# Side-chain replacements in a minibinder against a Clostridium phosphatase

The target was a phosphatase from Clostridium.

Target sequence: MTTLYLTRHGETLWNVDKRMQGWGNSPLTDLGIKQAESLSERLKDEVIDVIYSSPIERAYKTAEILKRGRNIDIITHEGLKEIHVGEWEGLTLDEISRSELYGEQLQNYFYNPNKYKPFGGETIDALSERCEKAIKEIITENKEKKILIVTHGIALKMIMMYFMKVTKEEIMKLPVMGQAGLTQIEVYDDNFDIILNNDISHYGRDFTTKGW

Starting binder sequence: MKRYTAEELERLRLQVAREVQAEYYPGDDGEPDVSKMIPEAINQVANRMKLRYPDAHQQLFRLFIREHRR

Folding the sequences together gives this model.
Amino acid sequence: MTTLYLTRHGETLWNVDKRMQGWGNSPLTDLGIKQAESLSERLKDEVIDVIYSSPIERAYKTAEILKRGRNIDIITHEGLKEIHVGEWEGLTLDEISRSELYGEQLQNYFYNPNKYKPFGGETIDALSERCEKAIKEIITENKEKKILIVTHGIALKMIMMYFMKVTKEEIMKLPVMGQAGLTQIEVYDDNFDIILNNDISHYGRDFTTKGW
Amino acid sequence: MKRYTAEELERLRLQVAREVQAEYYPGDDGEPDVSKMIPEAINQVANRMKLRYPDAHQQLFRLFIREHRR
């Protein structure tokens, strides 16, 4: 049996500003660090054999906090990167929604993912394909191990879509994955169980994020 | 783990949705419809459910899978 612990990076400055990040980066906020530390405390007594992380700094920094004092590797995997948003990088949701050029595609991005056409970025299907490939590779290389995976909001949704066997329309309607939330999946030869989905009960009452 | 009936789950969800509606849409006294909220408000509903009622959140998630898995 292989155990997956999956999480999204902690809150960043661009989350607070409601800016699309994609392959861009902004630093973790103080709250983002505290979110990651709360998850680290929750997992302190769990065996973790290996950590996989998106190479993007906000995810890697979160992985470093979650590693704690364990003598284990953090392995970066390119397939764990967030959706590439191209020209939207660094723009606020408000700027995108008000743009005559981009506004229709922001609606498609959230509500009609089959129709979303990126401006120099990735389609939802392209993201789904690379996330599925990444998770299958990680499982195959780490059979019978307990694996912590640190990734991003939309990338984690694509991983969950694969396990949930739902459509991209259905997964995109769900709330965004919580920053430093805990998802736990148990993987068997050709089956799996989702034990927890996006649990944030390790937060204190004042850790509720604002924004996206 | 606390178990909720379907009626209790809906009641909790509506309670949280009304709270968020009051903050994001002041003066709107209509029945909450989370599907019409802006993304930030949707996330607030979800985060409050996850934080205050984690067992209800997981039970709602399992119902979602059961209804949509193909």

All structures and binding effects described here were computed, and it would take experiments to confirm them.

## His68Asn

His68, in helix 3 of the binder, rested against the target's Glu170. Replacing it with asparagine was predicted to diminish binding, so the starting design remained the incumbent. The variant could not be placed reliably on the target, but a small amide may cover less of the glutamate side chain than the imidazole ring did.

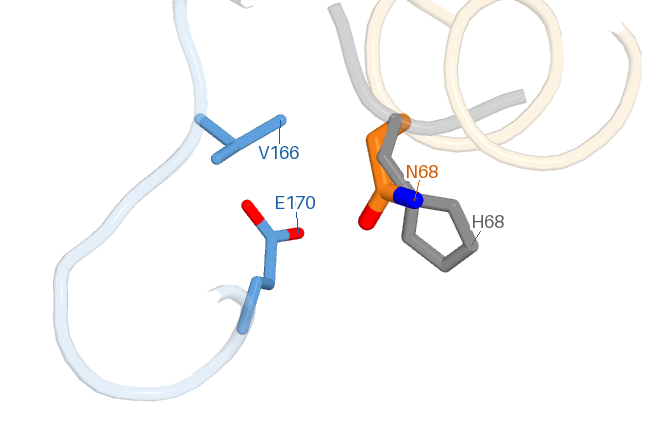
His68Asn near target Val166 and Glu170, with the old side chain in gray, the new one in orange and target residues in blue. Only one of the repeated predictions is pictured each time, with dashes for its possible hydrogen bonds; the description keeps to bonds found in a majority of the models.

## Glu40Tyr + Arg69Ile

The binder's Glu40, in helix 2, formed a salt bridge with target Lys18, while Arg69, in the binder's tail, lay against target Lys165 and Phe192. With both replaced, predicted binding was reduced. No dependable model of the complex emerged. Tyrosine lacks the charge for a salt bridge, but its effect could not be separated from that of the isoleucine.

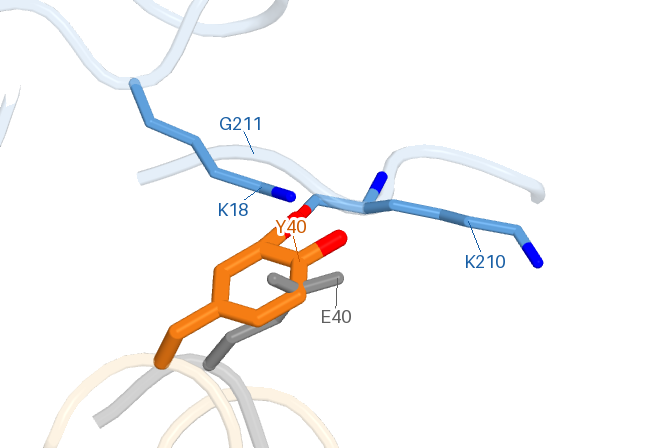
Glu40Tyr with target Lys18, Lys210 and Gly211.

## Pro39Lys + Ala46Met

In binder helix 2, Pro39 grazed the target's Tyr111 and Ala46 sat against the target's Pro175. Lysine and methionine at these positions were together predicted to diminish binding. The binding geometry was uncertain, and either long side chain could have been hard to accommodate.

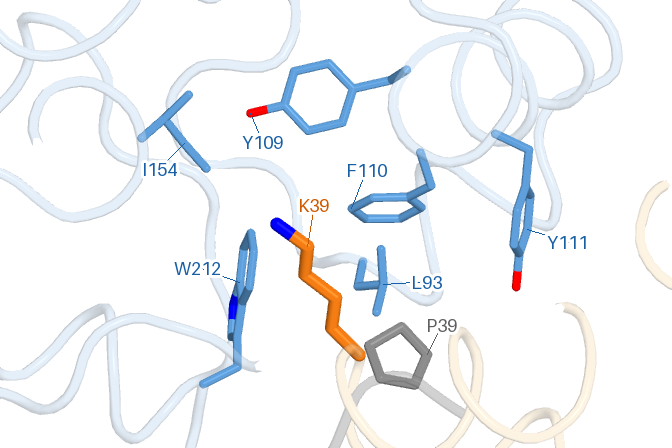
Pro39Lys with target Leu93, Tyr109, Phe110, Tyr111, Ile154 and Trp212.

## Ala46Lys

Here only the binder's Ala46, the neighbour of target Pro175, was replaced. Predicted binding was reduced. There was no trustworthy structure to inspect, though a proline ring probably suits a methyl group better than a long, charged side chain.

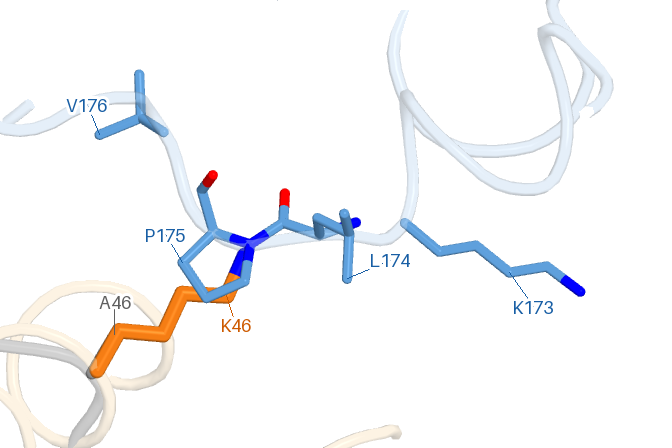
Ala46Lys, superimposed on the incumbent's pose, with target Lys173, Leu174, Pro175 and Val176.

## Arg62Pro

From binder helix 3, Arg62 hydrogen-bonded to the backbone of Ile194 and Ile195 in a target strand. Proline in its place was predicted to diminish binding. The new contacts were unresolved, but proline cannot donate those hydrogen bonds and may also have distorted the helix.

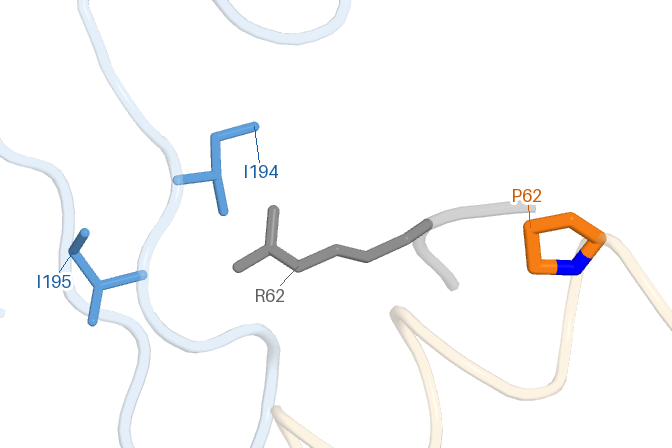
Arg62Pro, overlaid on the incumbent's pose, with target Ile194 and Ile195.

## Ile65Leu

Ile65, a turn further along binder helix 3, leaned on the target's Met164. With leucine, predicted binding was improved, and this variant became the incumbent. Leu65 touched the same methionine, so the contacts did not explain the gain. Leucine's greater preference for helices, or its different branching, may have helped.

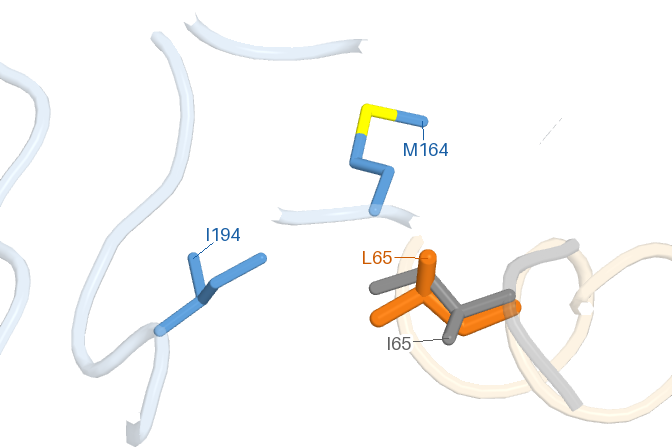
Ile65Leu with target Met164 and Ile194.

## Asn43Ile

In helix 2 of the new incumbent, Asn43 lay against the target loop residue Val176 and hydrogen-bonded to its backbone. Isoleucine was predicted to diminish binding sharply. The variant found no convincing position on the target. Isoleucine is similar in size but has no polar group, which suggested that the hydrogen bond mattered, although its branched shape could also have fitted poorly.

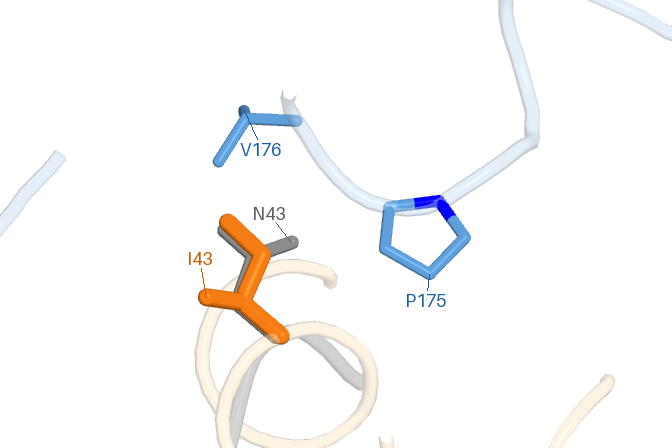
Asn43Ile, placed on the incumbent's pose, with target Pro175 and Val176.

## Gln44Met

The binder's next residue, Gln44, made a hydrogen bond to the backbone of target Thr209. Predicted binding was reduced when methionine took its place. Met44 kept no persistent contact with the target, probably because it lacked the amide needed for that bond. A distant main-chain hydrogen bond, between binder Arg70 and target Lys165, also disappeared.

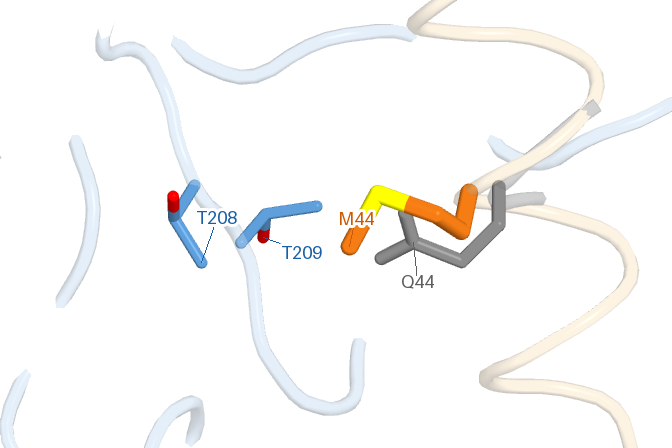
Gln44Met with target Thr208 and Thr209.

## Glu40Trp

This variant changed only the binder's Glu40, the salt-bridge partner of target Lys18. Tryptophan there was predicted to diminish binding. The complex was too uncertain to show where the indole went. Loss of the charge pairing was a likely cause, consistent with the earlier variant containing Tyr40, though added bulk may have contributed in both.

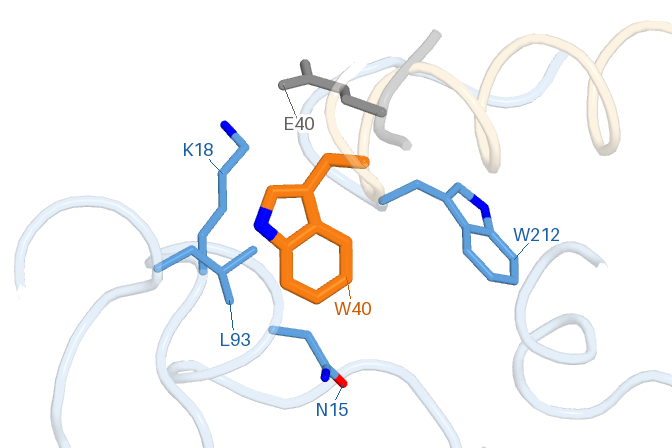
Glu40Trp with target Asn15, Lys18, Leu93 and Trp212.

## Glu40Trp + Gln44Ser

The same tryptophan was then combined with serine at binder position 44, replacing the partners of both target Lys18 and the target Thr209 backbone. Predicted binding was reduced relative to the incumbent. Trp40 settled against target Leu93, while Ser44 made no lasting contact, perhaps being too short to reach. The new hydrophobic contact apparently did not make up for the polar ones given up.

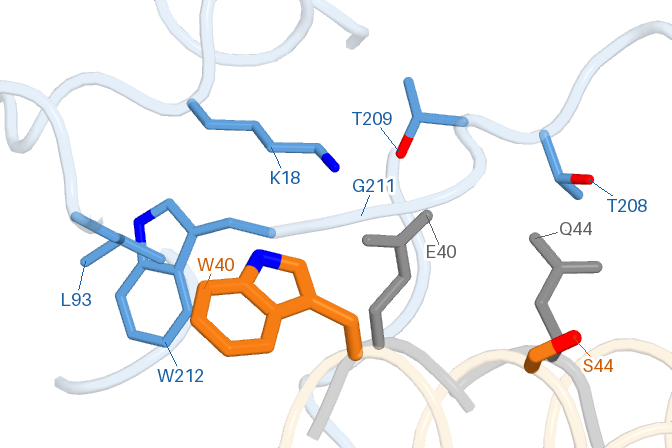
Glu40Trp + Gln44Ser with target Lys18, Leu93, Thr208, Thr209, Gly211 and Trp212.

## His68Asn alongside Leu65

The binder's His68, still against target Glu170, was again changed to asparagine, now with Leu65 one helical turn away. The replacement was once more predicted to diminish binding, and the complex was again poorly defined. The preference for histidine thus seemed to hold with either isoleucine or leucine at position 65.

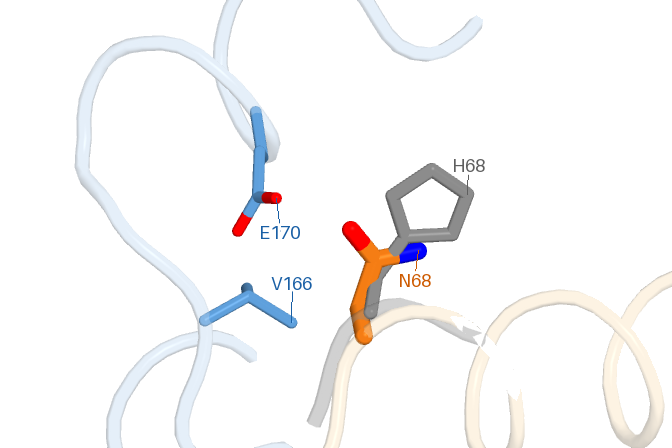
His68Asn with target Val166 and Glu170.

## Pro39Gly

Pro39, early in binder helix 2, made only glancing contact with target Tyr111. With glycine, predicted binding was greatly reduced. No reliable arrangement was obtained, and so faint a contact hardly accounted for the loss. Proline restricts the backbone whereas glycine frees it, so Pro39 may have held this end of the helix in shape.

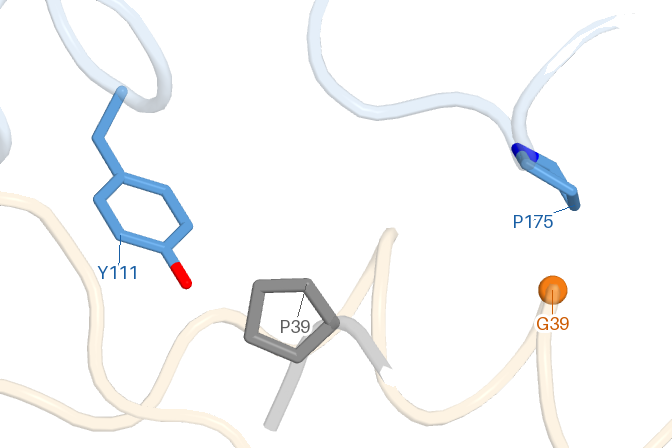
Pro39Gly, superimposed on the incumbent's pose, with target Tyr111 and Pro175.

## Asn47Leu + Gln58Pro

In the incumbent, Asn47 of helix 2 just brushed target Ile200 and Thr209. Gln58 of helix 3 lay along target Leu196 and Asn197 and hydrogen-bonded to the latter's backbone. The double replacement was predicted to diminish binding severely, and it left the binder's placement in doubt. Proline was the more obvious suspect, since it removes the amide and tends to break helices, but neither change was tested alone.

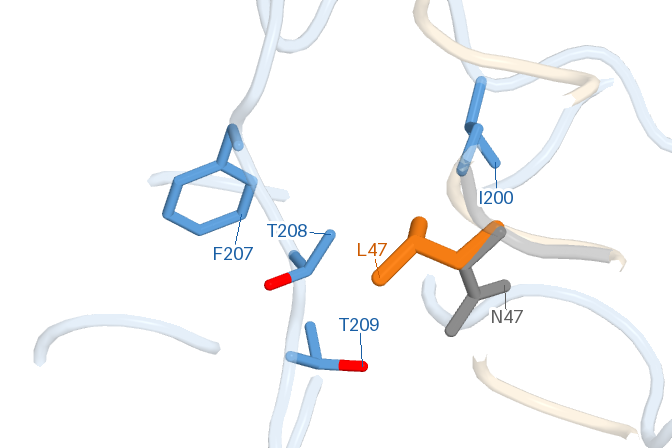
Asn47Leu, overlaid on the incumbent's pose, with target Ile200, Phe207, Thr208 and Thr209.

## Phe61Gln

Phe61, in the middle of binder helix 3, nestled among target Met164, Ile194 and Asn197. Glutamine left predicted binding greatly reduced. Its contacts could not be established. The phenyl ring had spanned a largely hydrophobic patch between a target helix and strand, and a flexible polar side chain was probably a poor substitute there.

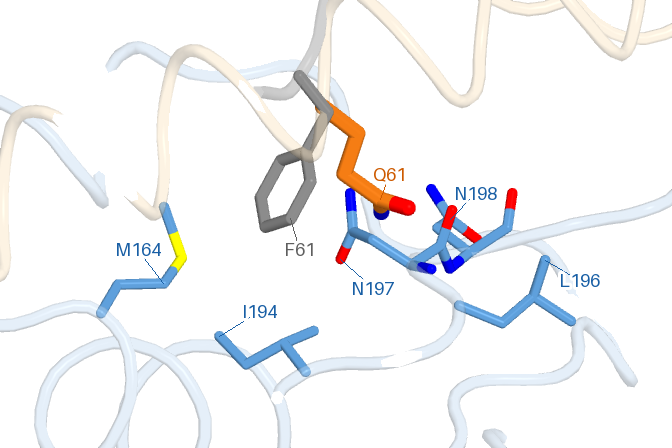
Phe61Gln, placed on the incumbent's pose, with target Met164, Ile194, Leu196, Asn197 and Asn198.

## Phe64Trp

On the same face of binder helix 3, Phe64 touched target Met164 and Leu174. Tryptophan was predicted to boost binding substantially, and it joined Leu65 in the incumbent. Trp64 kept those partners and also reached target Val166 and Glu170. The larger ring system seemed to fill space that phenylalanine had left unused.

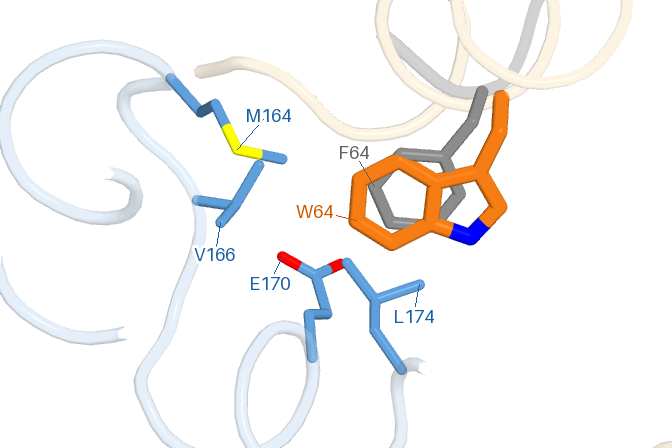
Phe64Trp with target Met164, Val166, Glu170 and Leu174.

## Ala46Leu

With Trp64 and Leu65 in place, the binder's Ala46, still against target Pro175, was replaced by leucine. Predicted binding was sharply reduced. Leu46 still met Pro175, but binder Asn43 lost its hydrogen bond and its packing with target Val176, and binder Trp64 came away from target Met164. The extra bulk probably wedged the surfaces apart, which would also fit the earlier variants carrying lysine or methionine here.

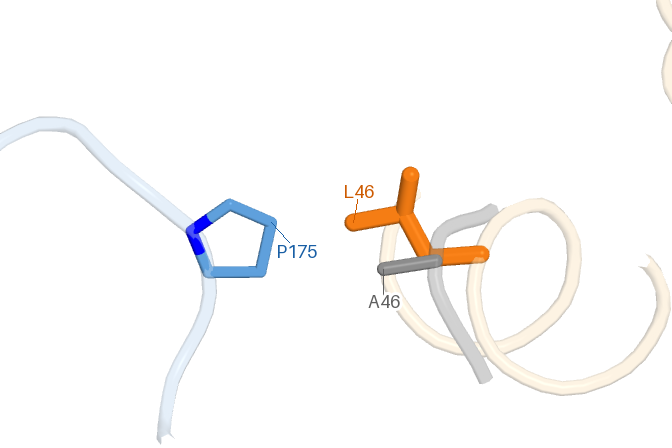
Ala46Leu with target Pro175.

## Lys50Ser + His57Phe

Lys50, in binder helix 2, lay across target Asn198 and Ile200, while His57, in binder helix 3, hydrogen-bonded to the backbone of target Asn197 and Asn198. Together the replacements were predicted to boost binding, and both were kept.

The two positions in effect traded roles: Ser50 hydrogen-bonded to the backbone of Asn198 and Ile200, and Phe57 rested on Asn198. Elsewhere, binder Pro39, Glu40 and Asn43 gained packing against target Phe110, Lys18 and Pro175, respectively, while binder Asn43 and Leu51 lost packing against target Val176 and Tyr203. The smaller serine may have let helix 2 settle differently, but the gain could be assigned only to the pair.

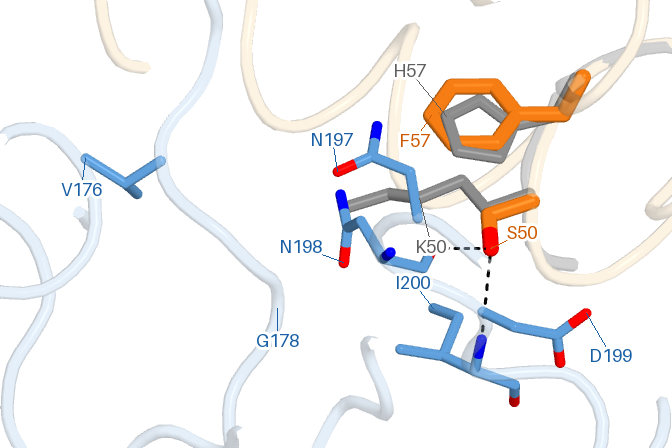
Lys50Ser + His57Phe with target Val176, Gly178, Asn197, Asn198, Asp199 and Ile200.

## The final design

The best design of the series carried Lys50Ser + His57Phe + Phe64Trp + Ile65Leu. Its predicted binding was greatly improved over the start, and its interface was modelled with confidence.

Final binder sequence: MKRYTAEELERLRLQVAREVQAEYYPGDDGEPDVSKMIPEAINQVANRMSLRYPDAFQQLFRLWLREHRR

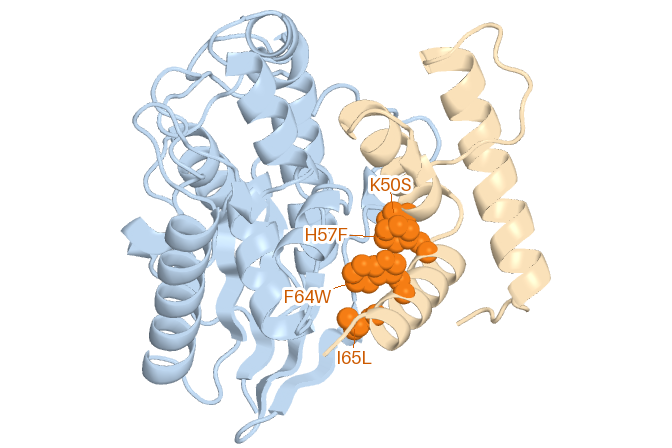
The whole final complex, with the target in pale blue, the binder in pale orange and the side chains that differ from the start as orange spheres.

## What the predictions favored for this target

Along binder helix 3, the predictions favored large hydrophobic side chains around the target's Met164: phenylalanine at 61, tryptophan at 64 and leucine at 65. Histidine was preferred to asparagine at 68, beside target Glu170.

Much of the remaining interface used polar side chains to engage the target's backbone. Binder Asn43 bonded to Val176, Gln44 to Thr209, Gln58 to Asn197, and Arg62 to Ile194 and Ile195. Serine at 50 with phenylalanine at 57 suited the target loop around Asn198, although they were tested only together. In helix 2, the models also favored glutamate at 40 opposite target Lys18, proline at 39, and a small alanine at 46 against target Pro175.

The predictions argued against bulk at binder position 46, aromatic rings in place of Glu40, nonpolar replacements for Asn43 or Gln44, glutamine at 61, glycine at 39 and proline in the middle of helix 3. Added size paid off at 64, where there appeared to be more target surface within reach, and was costly at 46, where the two proteins already seemed to fit closely.